# Designing a nanobody against TcaR

The target is TcaR, the teicoplanin resistance operon transcriptional regulator from Ferroglobus, or possibly one domain of it.

Target sequence: MFIIIQHPFKFLQTVNKFTMEKLKKLMKPSNIKILFLLESGEKRWSELEKSLNKKQVSESLKELIDLRLVRAEERTRGLKTYKVYSLTKKGKALVKELKTILKILEDE

Starting nanobody, numbered sequentially along the chain: QVQLVESGGGLVQAGGSLRLSCAASERDFTFYIMGWFRQAPGKEREFVAAIRRKGRRTDYADSVKGRFTISRDNNKNTISLQMNSLKPEDTAVYYCAASFPFFSPGNENDYTHWGQGTQVTVSS

A model of the two together, with the target as the first chain:
């Protein structure tokens, strides 16, 4: 009988599942596309919609902000405010590593 | 950040040739798909040509196929556009741009880095 050590496989399964969910979310094509679109600087929603549909932009921004890879900030022009989206410091670091991964995976 | 600088523009007579060059400052130049776009006065910017990371695959707008050739030198971090049999309709500001491999080479909104442009004028 093993109460034991609370079974190392159970712990590993839980950690792997959590890690896999984050990675699975990150690796969605629309999330990757938004991360790379933001590499050149902040963008408005309407600029992201030129490359993705409304649903993709909405879902991806929520997920990327939740992962703390993207931030929303407000800008003011005259009496109007509008949102812009940009990479966080964590997001910039992640994009750098994603480039390395993509270079390894590309056969061309 | 990648910086792109075009050169080689100028004035040329119809039927003539020009070679545009684009120098990239980024060490990791080989990661990007590179493209040329052009914008004539009063018109929307349009795709001209693109070249994949290793230089083996190219894409061209129908209006320039057979006349223009895109190439890249990954050792010198440059791309070039050889433009032959030039027509007055080719008159435009030509822009060098960079995109990622999983993006569409013909969609300007998928290009994340742009040069300032070089003027090409083709006289009759």
């Amino acid at each position: 009988m093993f109460i034991i050590i609370q079974h190392p496989f159970k712990f590993l399964q839980t950690v792997n599942k959590f890690t896999m969910e984050k990675l699975k979310k990150l690796m969605k094509p629309s999330n990757i596309k938004i991360l790379f679109l933001l590499e050149s600087g902040e963008k408005r929603w309407s600029e992201l919609e030129k490359s993705l549909n409304k649903k993709q932009v909405s879902e991806s921004l929520k997920e990327l902000i939740d992962l703390r890879l993207v931030r929303a900030e407000e800008r003011t022009r005259g009496l109007k405010t509008y949102k812009v989206y940009s990479l966080t410091k964590k997001g910039k670091a992640l994009v750098k590593e994603l480039k390395t991964i993509l270079k390894i995976l590309e056969d061309e | 950040q990648v910086q792109l600088v075009e050169s080689g523009g100028g004035l040329v007579q119809a039927g003539g040739s020009l070679r545009l060059s684009c120098a990239a400052s980024e060490r990791d130049f080989t990661f990007y798909i590179m493209g040329w776009f052009r914008q004539a006065p009063g018109k929307e910017r349009e795709f001209v040509a693109a070249i994949r990371r290793k230089g083996r695959r190219t894409d061209y707008a129908d209006s320039v196929k057979g006349r223009f050739t895109i190439s890249r030198d990954n050792n010198k971090n440059t791309i070039s556009l050889q433009m032959n049999s030039l027509k007055p309709e080719d008159t435009a500001v030509y822009y060098c741009a960079a995109s990622f491999p999983f993006f569409s080479p013909g969609n300007e909104n998928d290009y994340t880095h742009w040069g300032q442009g070089t003027q090409v004028t083709v006289s009759s």

Every structure and binding outcome here is a computed prediction, and none comes from an assay.

## CDR1 and CDR3

The binder takes F31L in CDR1, with N109F and H113R in CDR3. The old residues have no assignable contacts, because the starting design cannot be placed reliably. For someone choosing which to order, is the variant predicted to bind better or worse?

Better, and it becomes the template, the design on which further steps build. Binder L31 rests against target K99 and L102, while F109 lies on target K50 and hydrogen-bonds through its backbone to target S51. R113 forms a salt bridge with target E39, despite the like charge of target K99 nearby. Added packing and charge pairing may settle the pose, but no substitution can be credited alone.

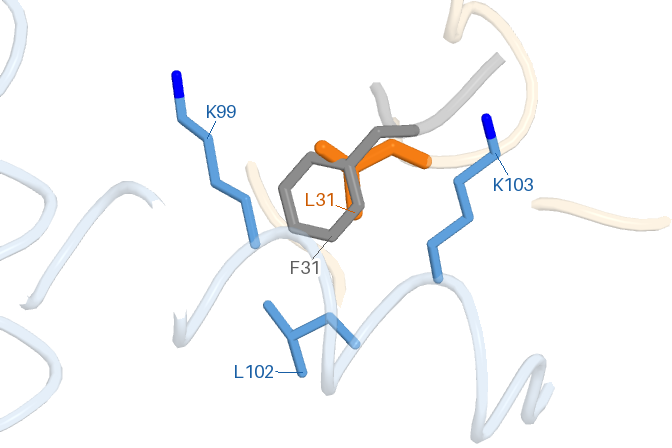
F31L near target K99, L102 and K103, with the old side chain gray, the new one orange and target residues blue. Throughout, dashed lines are the polar contacts of just the one model drawn; the description keeps to bonds found in a majority of the models.

## CDR2 and the target's acidic tail

Binder R56 lies against target E108. Is R56E predicted to strengthen or weaken binding?

Neither, so the template stays. E56 finds no lasting contact, and binder R53 loses its hydrogen bond to the backbone of target L102. Both contacts appear dispensable here.

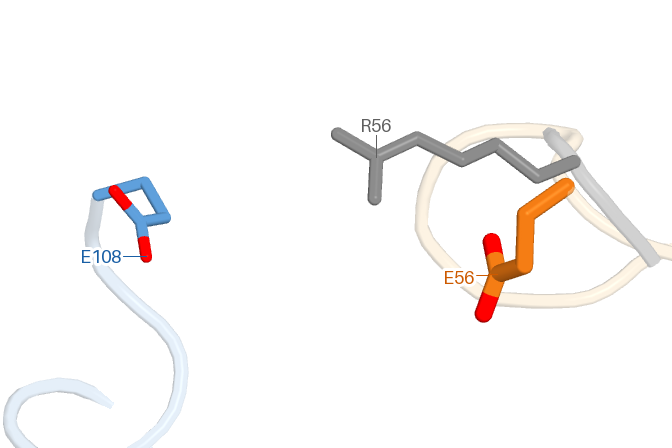
R56E beside target E108.

The next step combines R53L, P101F and R113E. Binder R53 contacts target L102 and E106, P101 packs against target L102, and R113 pairs with target E39. Is the result predicted to be a worse binder than the template?

Yes, and it is discarded. No reliable pose emerges. A glutamate facing target E39 could be repelled, though the other substitutions may contribute.

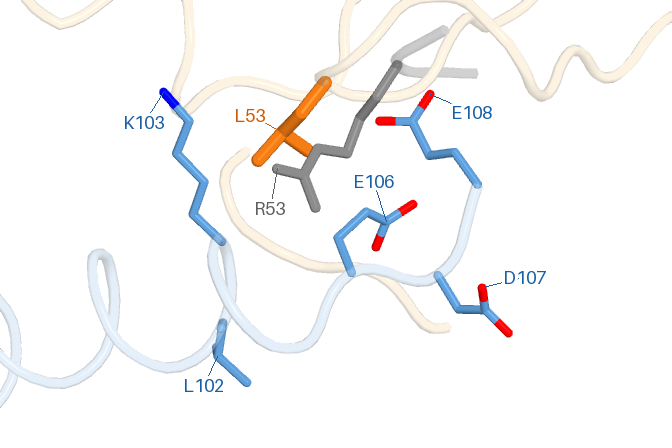
R53L near target L102 and E106.

Binder D110 forms a salt bridge with target K33 and a hydrogen bond with target S51, and R53 reaches target L102 and E106. Where does a variant with R53H and D110Q stand in predicted binding?

Level with the template, which is kept. H53 hydrogen-bonds to target E106, and Q110 to the backbone of target S51. Binder K54 gains a salt bridge with target D107, while N107 lets go of target K50. Gains and losses may cancel.

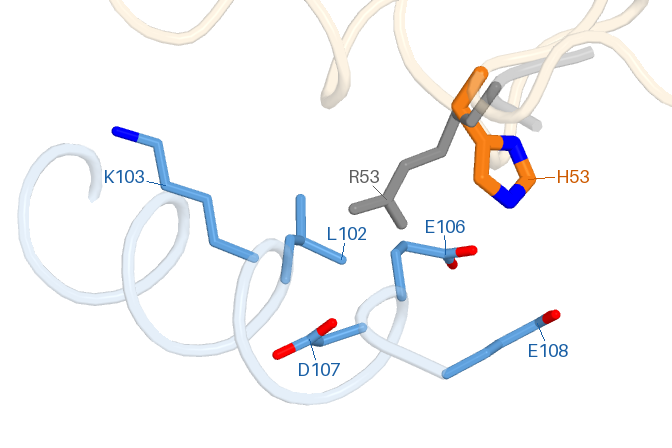
R53H near target L102, E106 and D107.

R53V removes the binder side chain that hydrogen-bonds to the backbone of target L102 and leans on target E106. Does predicted binding match, exceed or fall short of the template's?

It matches, and the template stands. Valine still packs against target E106, and binder R56 gains a backbone hydrogen bond to target E108. A positive charge seems unnecessary at 53.

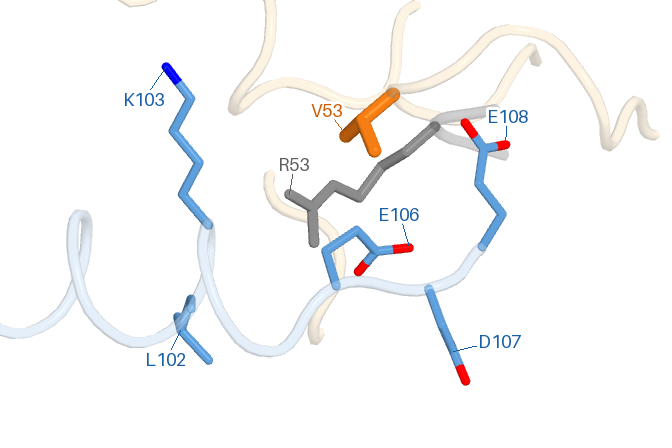
R53V near target L102, E106 and E108.

Binder K54 packs against target E108 and bonds to it through the backbone. Weaker or stronger in prediction: the binder with K54N?

Neither, and it is not adopted. N54 has no persistent contact, suggesting that this template depends little on the lysine.

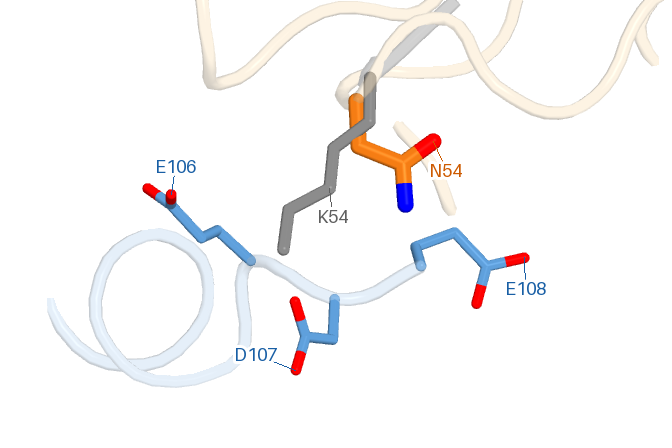
K54N beside target E106, D107 and E108.

R53A and R57S shorten two binder arginines, one contacting target L102 and E106, the other grazing target E108. Would this variant be a better or worse one to order?

Predicted binding is about the same, so the template remains. Neither small residue holds a contact, again suggesting that these CDR2 charges contribute little.

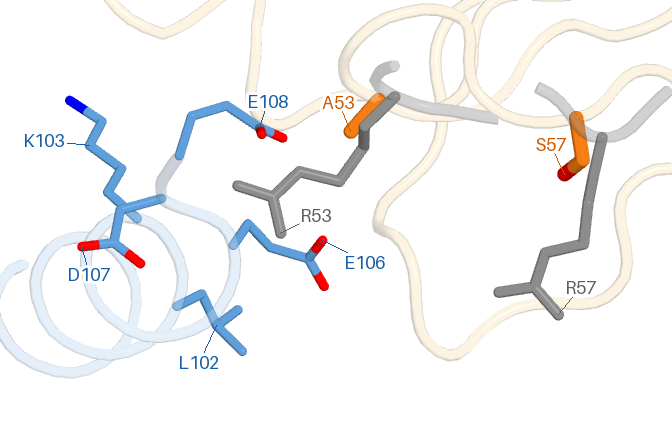
R53A and R57S near target L102, E106 and E108.

## CDR3 and the target's helices

Binder R57 only brushes target E108, while F100 sits against target F36 and K99. Are R57I and F100Y together predicted to strengthen or weaken binding?

They are predicted to strengthen it, and both enter the template. I57 packs against target E108. Y100 keeps the ring's contacts and adds a hydrogen bond to target E39. Tyrosine plausibly suits a greasy patch with an acidic edge, although isoleucine may share the credit.

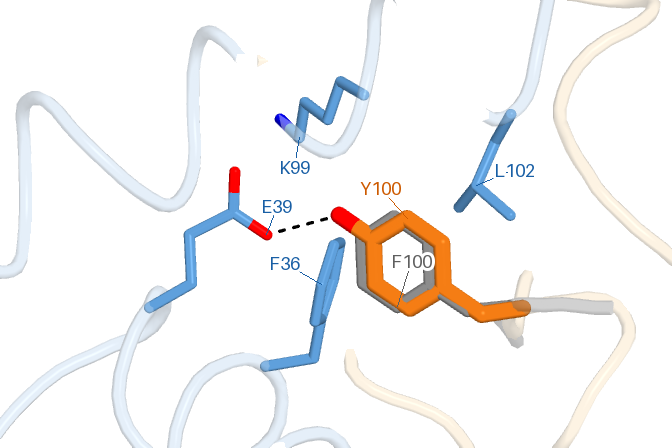
F100Y among target F36, E39, K99 and L102.

Binder F102 meets the hydrophobic target residues I32, F36 and L102. Is the binder expected to be worse after F102V?

No, it is predicted to bind better and becomes the template. Valine reaches the same residues, and binder P101 gains packing against target L102, although D110 loses its salt bridge with target K33. The smaller side chain probably lets the loop sit more snugly.

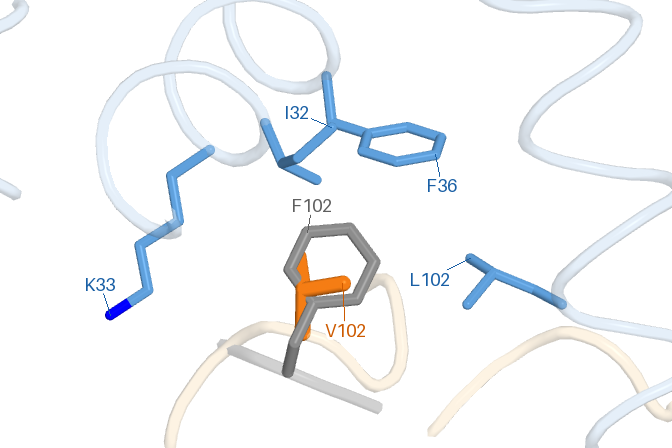
F102V among target I32, K33, F36 and L102.

Binder Y100 contacts target F36, E39 and K99, N107 bonds to the backbone of target K50, and F109 meets target K50 and S51. Where do Y100V, N107Q and F109Y together leave predicted binding?

Far behind the template, so they are dropped. V100 retains only target F36, Q107 loses its hold, and binder R53 releases target L102. Y109 preserves the old contacts, making 100 and 107 the likelier causes.

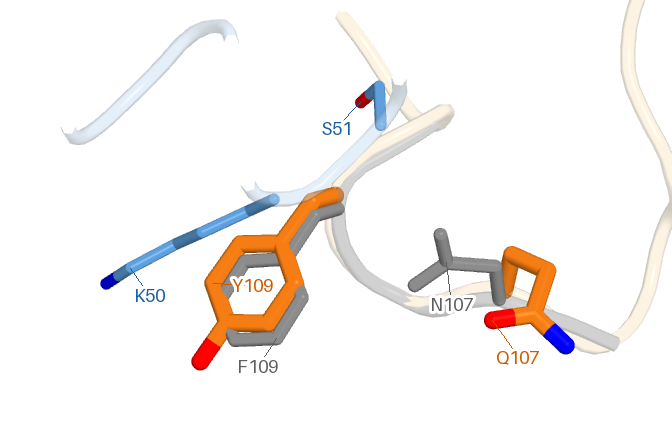
F109Y and N107Q beside target K50 and S51.

G55A, Y100I and T112S alter a binder glycine whose backbone bonds to target E108, the tyrosine at target F36, E39 and K99, and a threonine against target L37. Does the variant retain, exceed or fall short of the template's predicted binding?

It falls far short and is set aside. The model cannot settle on a pose. Losing the tyrosine ring is a plausible cause, but the other substitutions cannot be cleared.

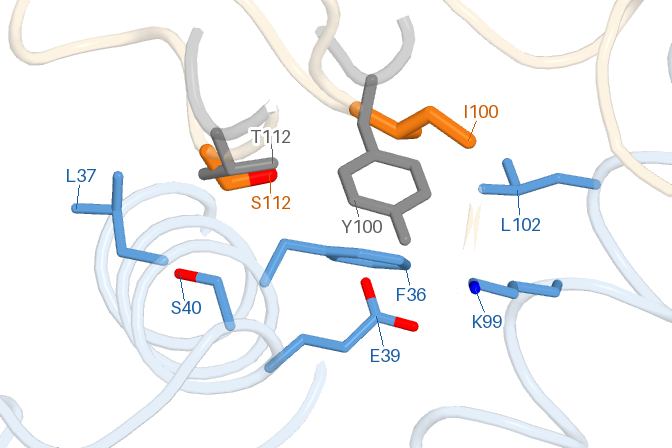
Y100I and T112S near target F36, L37, E39 and K99.

Binder Y32 skims target K99, Y100 contacts target F36, E39 and K99, and P101 rests on target L102. Weaker or stronger in prediction: the binder with Y32M, Y100F and P101A?

Weaker, so the template holds. M32 has no stable contact, F100 packs without the hydrogen bond, and A101 shifts to target F36. CDR1 rearranges too: binder D28 leaves target K103, and L31 trades target L102 for K103. The loops appear to influence each other.

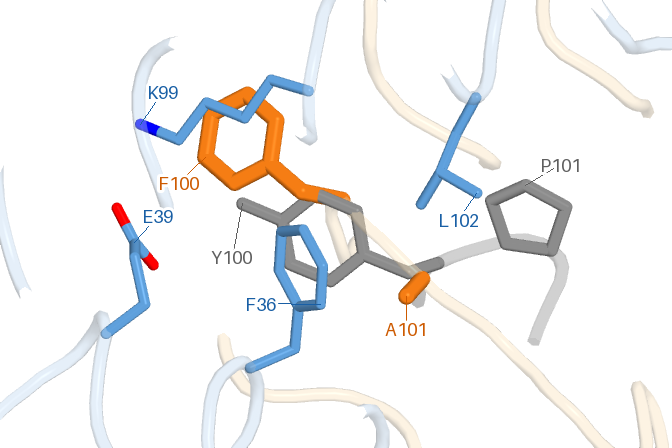
Y100F and P101A among target F36, E39, K99 and L102.

P101A alone replaces the binder proline lying on target L102. Would this be a better or worse variant to order?

Predicted binding drops sharply, and proline stays. A101 again moves to target F36, and binder D28 and L31 shift as before. Binder D110 regains its salt bridge with target K33, to no avail. Proline's rigid ring probably shapes CDR3 and helps seat CDR1. The contacts do not explain why the previous step loses less.

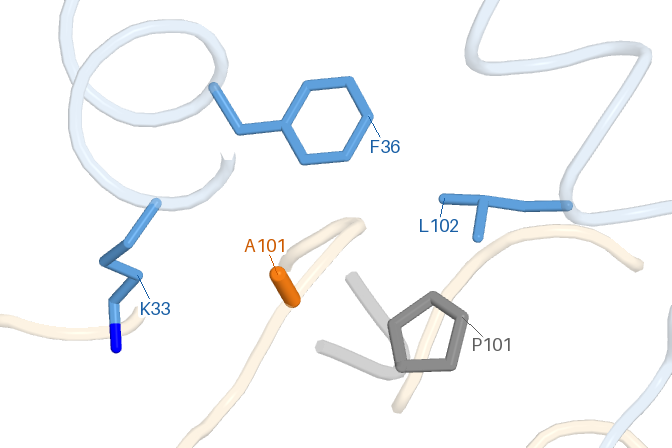
P101A near target K33, F36 and L102.

## Across the three loops

Binder D28 forms a salt bridge with target K103, and L31 packs against target K99 and L102. Are D28E and L31Q predicted to strengthen or weaken binding?

They are predicted to weaken it greatly and are rejected. E28 has no steady partner, Q31 hardly reaches target K99, and several CDR2 contacts vanish. The longer acid may fit poorly, or polar glutamine may be a poor substitute for leucine.

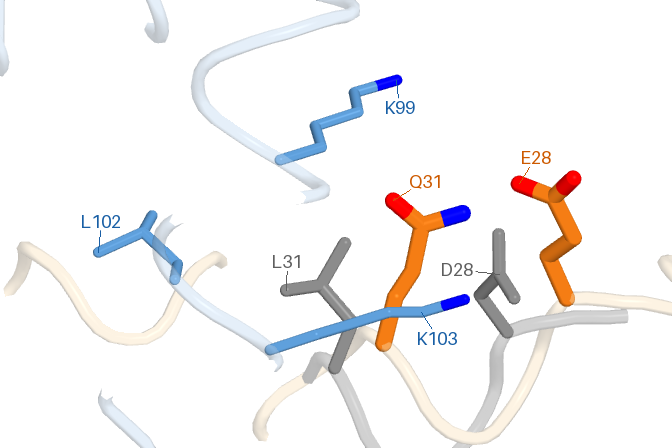
L31Q and D28E near target K99, L102 and K103.

Binder R53 contacts target L102 and E106, and K54 lies along target E106 and E108. Is the binder expected to be worse after R53W and K54S?

Yes, much worse, so the template is kept. W53 packs against target E106 and S54 hydrogen-bonds to target E108, but binder D28 loses target K103. Both positions tolerated smaller residues on an earlier template, so tryptophan's bulk is a possible cause, untested alone.

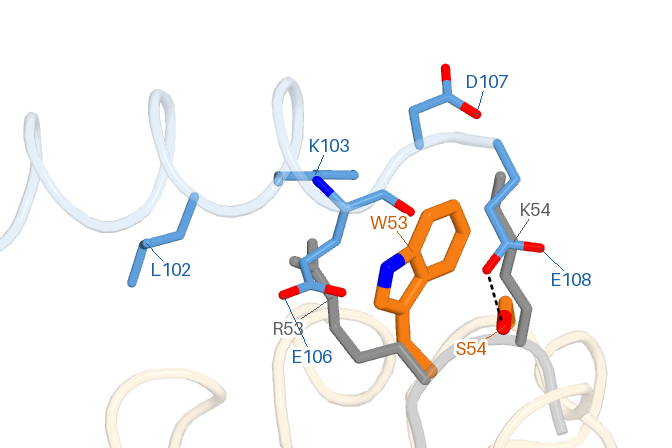
R53W and K54S near target K103, E106 and E108.

Y100E replaces the binder ring that packs against target F36 and K99 and bonds to target E39. Where does it stand in predicted binding?

Far behind the template, and it is discarded. No dependable pose remains. Glutamate probably fails to replace the aromatic packing while bringing a like charge toward target E39.

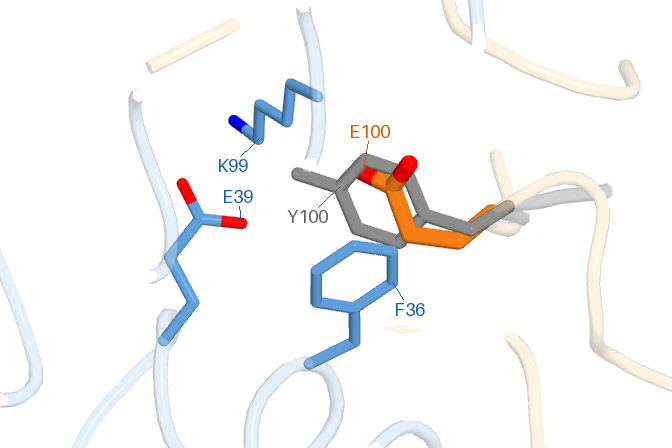
Y100E near target F36, E39 and K99.

R53K and Y100R change the binder arginine at target L102 and E106 and the tyrosine at target F36, E39 and K99. Does predicted binding match, exceed or fall short of the template's?

It falls far short, with no trustworthy pose, and the template stays. Given the earlier tolerance at 53, losing the ring at 100 is the likelier cause.

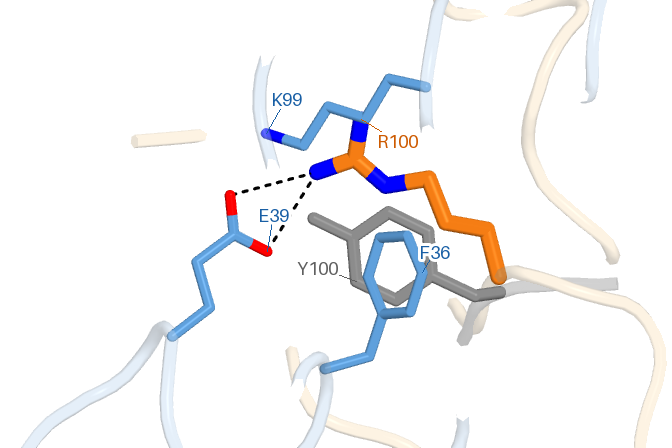
Y100R near target F36, E39 and K99.

Binder L31 touches target K99 and L102, V102 meets target I32, F36 and L102, and D110 bonds to target S51. Weaker or stronger in prediction: the binder with L31F, V102G and D110N?

Much weaker, and it is dropped. The binder can no longer be placed with confidence. Glycine strips away hydrophobic packing and phenylalanine may crowd position 31, but their effects are not separated.

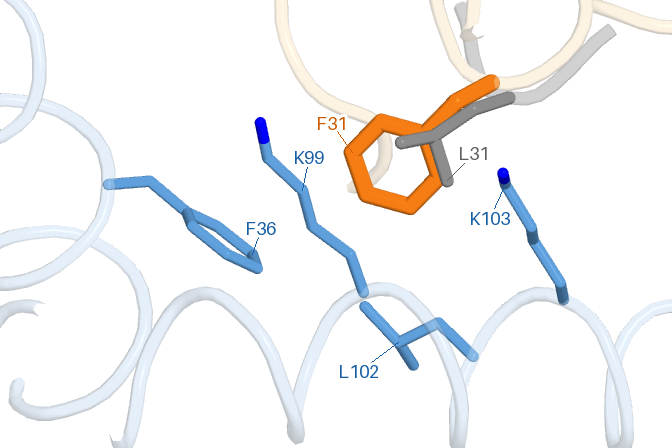
L31F near target F36, K99, L102 and K103.

Binder F109 lies on target K50, with a backbone hydrogen bond to target S51. Would F109H be a better or worse variant to order?

Predicted binding is about the same, and phenylalanine stays. Histidine keeps both contacts, suggesting that a polar ring also serves. Binder R52 and R56 add polar contacts with target E108, without evident benefit.

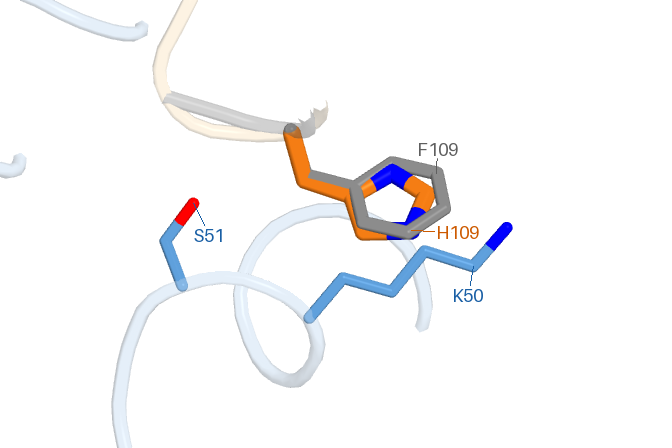
F109H beside target K50 and S51.

## What TcaR wants from a binder

The best design carries F31L, R57I, F100Y, F102V, N109F and H113R. It is predicted to bind far better than the start, with moderate confidence in the modelled interface.

Final sequence: QVQLVESGGGLVQAGGSLRLSCAASERDFTLYIMGWFRQAPGKEREFVAAIRRKGRITDYADSVKGRFTISRDNNKNTISLQMNSLKPEDTAVYYCAASYPVFSPGNEFDYTRWGQGTQVTVSS

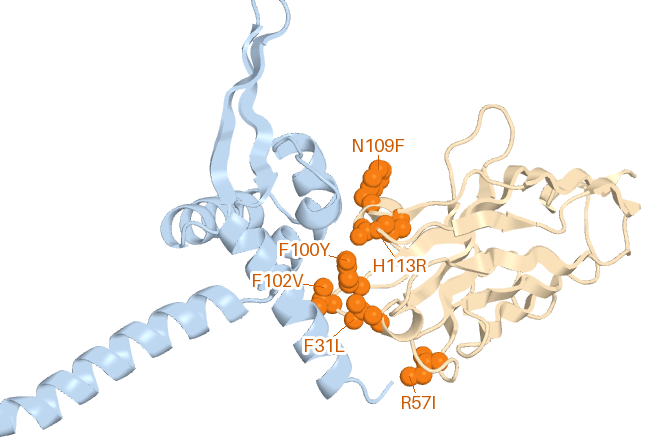
The final complex, with the target pale blue, the binder pale orange and side chains that differ from the start as orange spheres.

The predictions favor covering target I32, F36, L37 and L102 with CDR3. That means an aromatic at binder position 100, preferably tyrosine for its bond to target E39, proline at 101 and compact, hydrophobic valine at 102. The untested F103 extends this packing to target K33 and L37.

Around that core, they favor keeping binder L31 against target K99 and L102, D28 paired with target K103, and R113 paired with target E39, though none is tested alone. Phenylalanine or histidine suits position 109. CDR2 follows the target's acidic tail, but its individual positive charges seem to matter little.

The predictions argue against charged or aliphatic residues at binder position 100 and alanine at 101. On evidence from combined substitutions only, they also discourage glycine at 102, tryptophan at 53, glutamine or phenylalanine at 31, and glutamate at 28 or 113.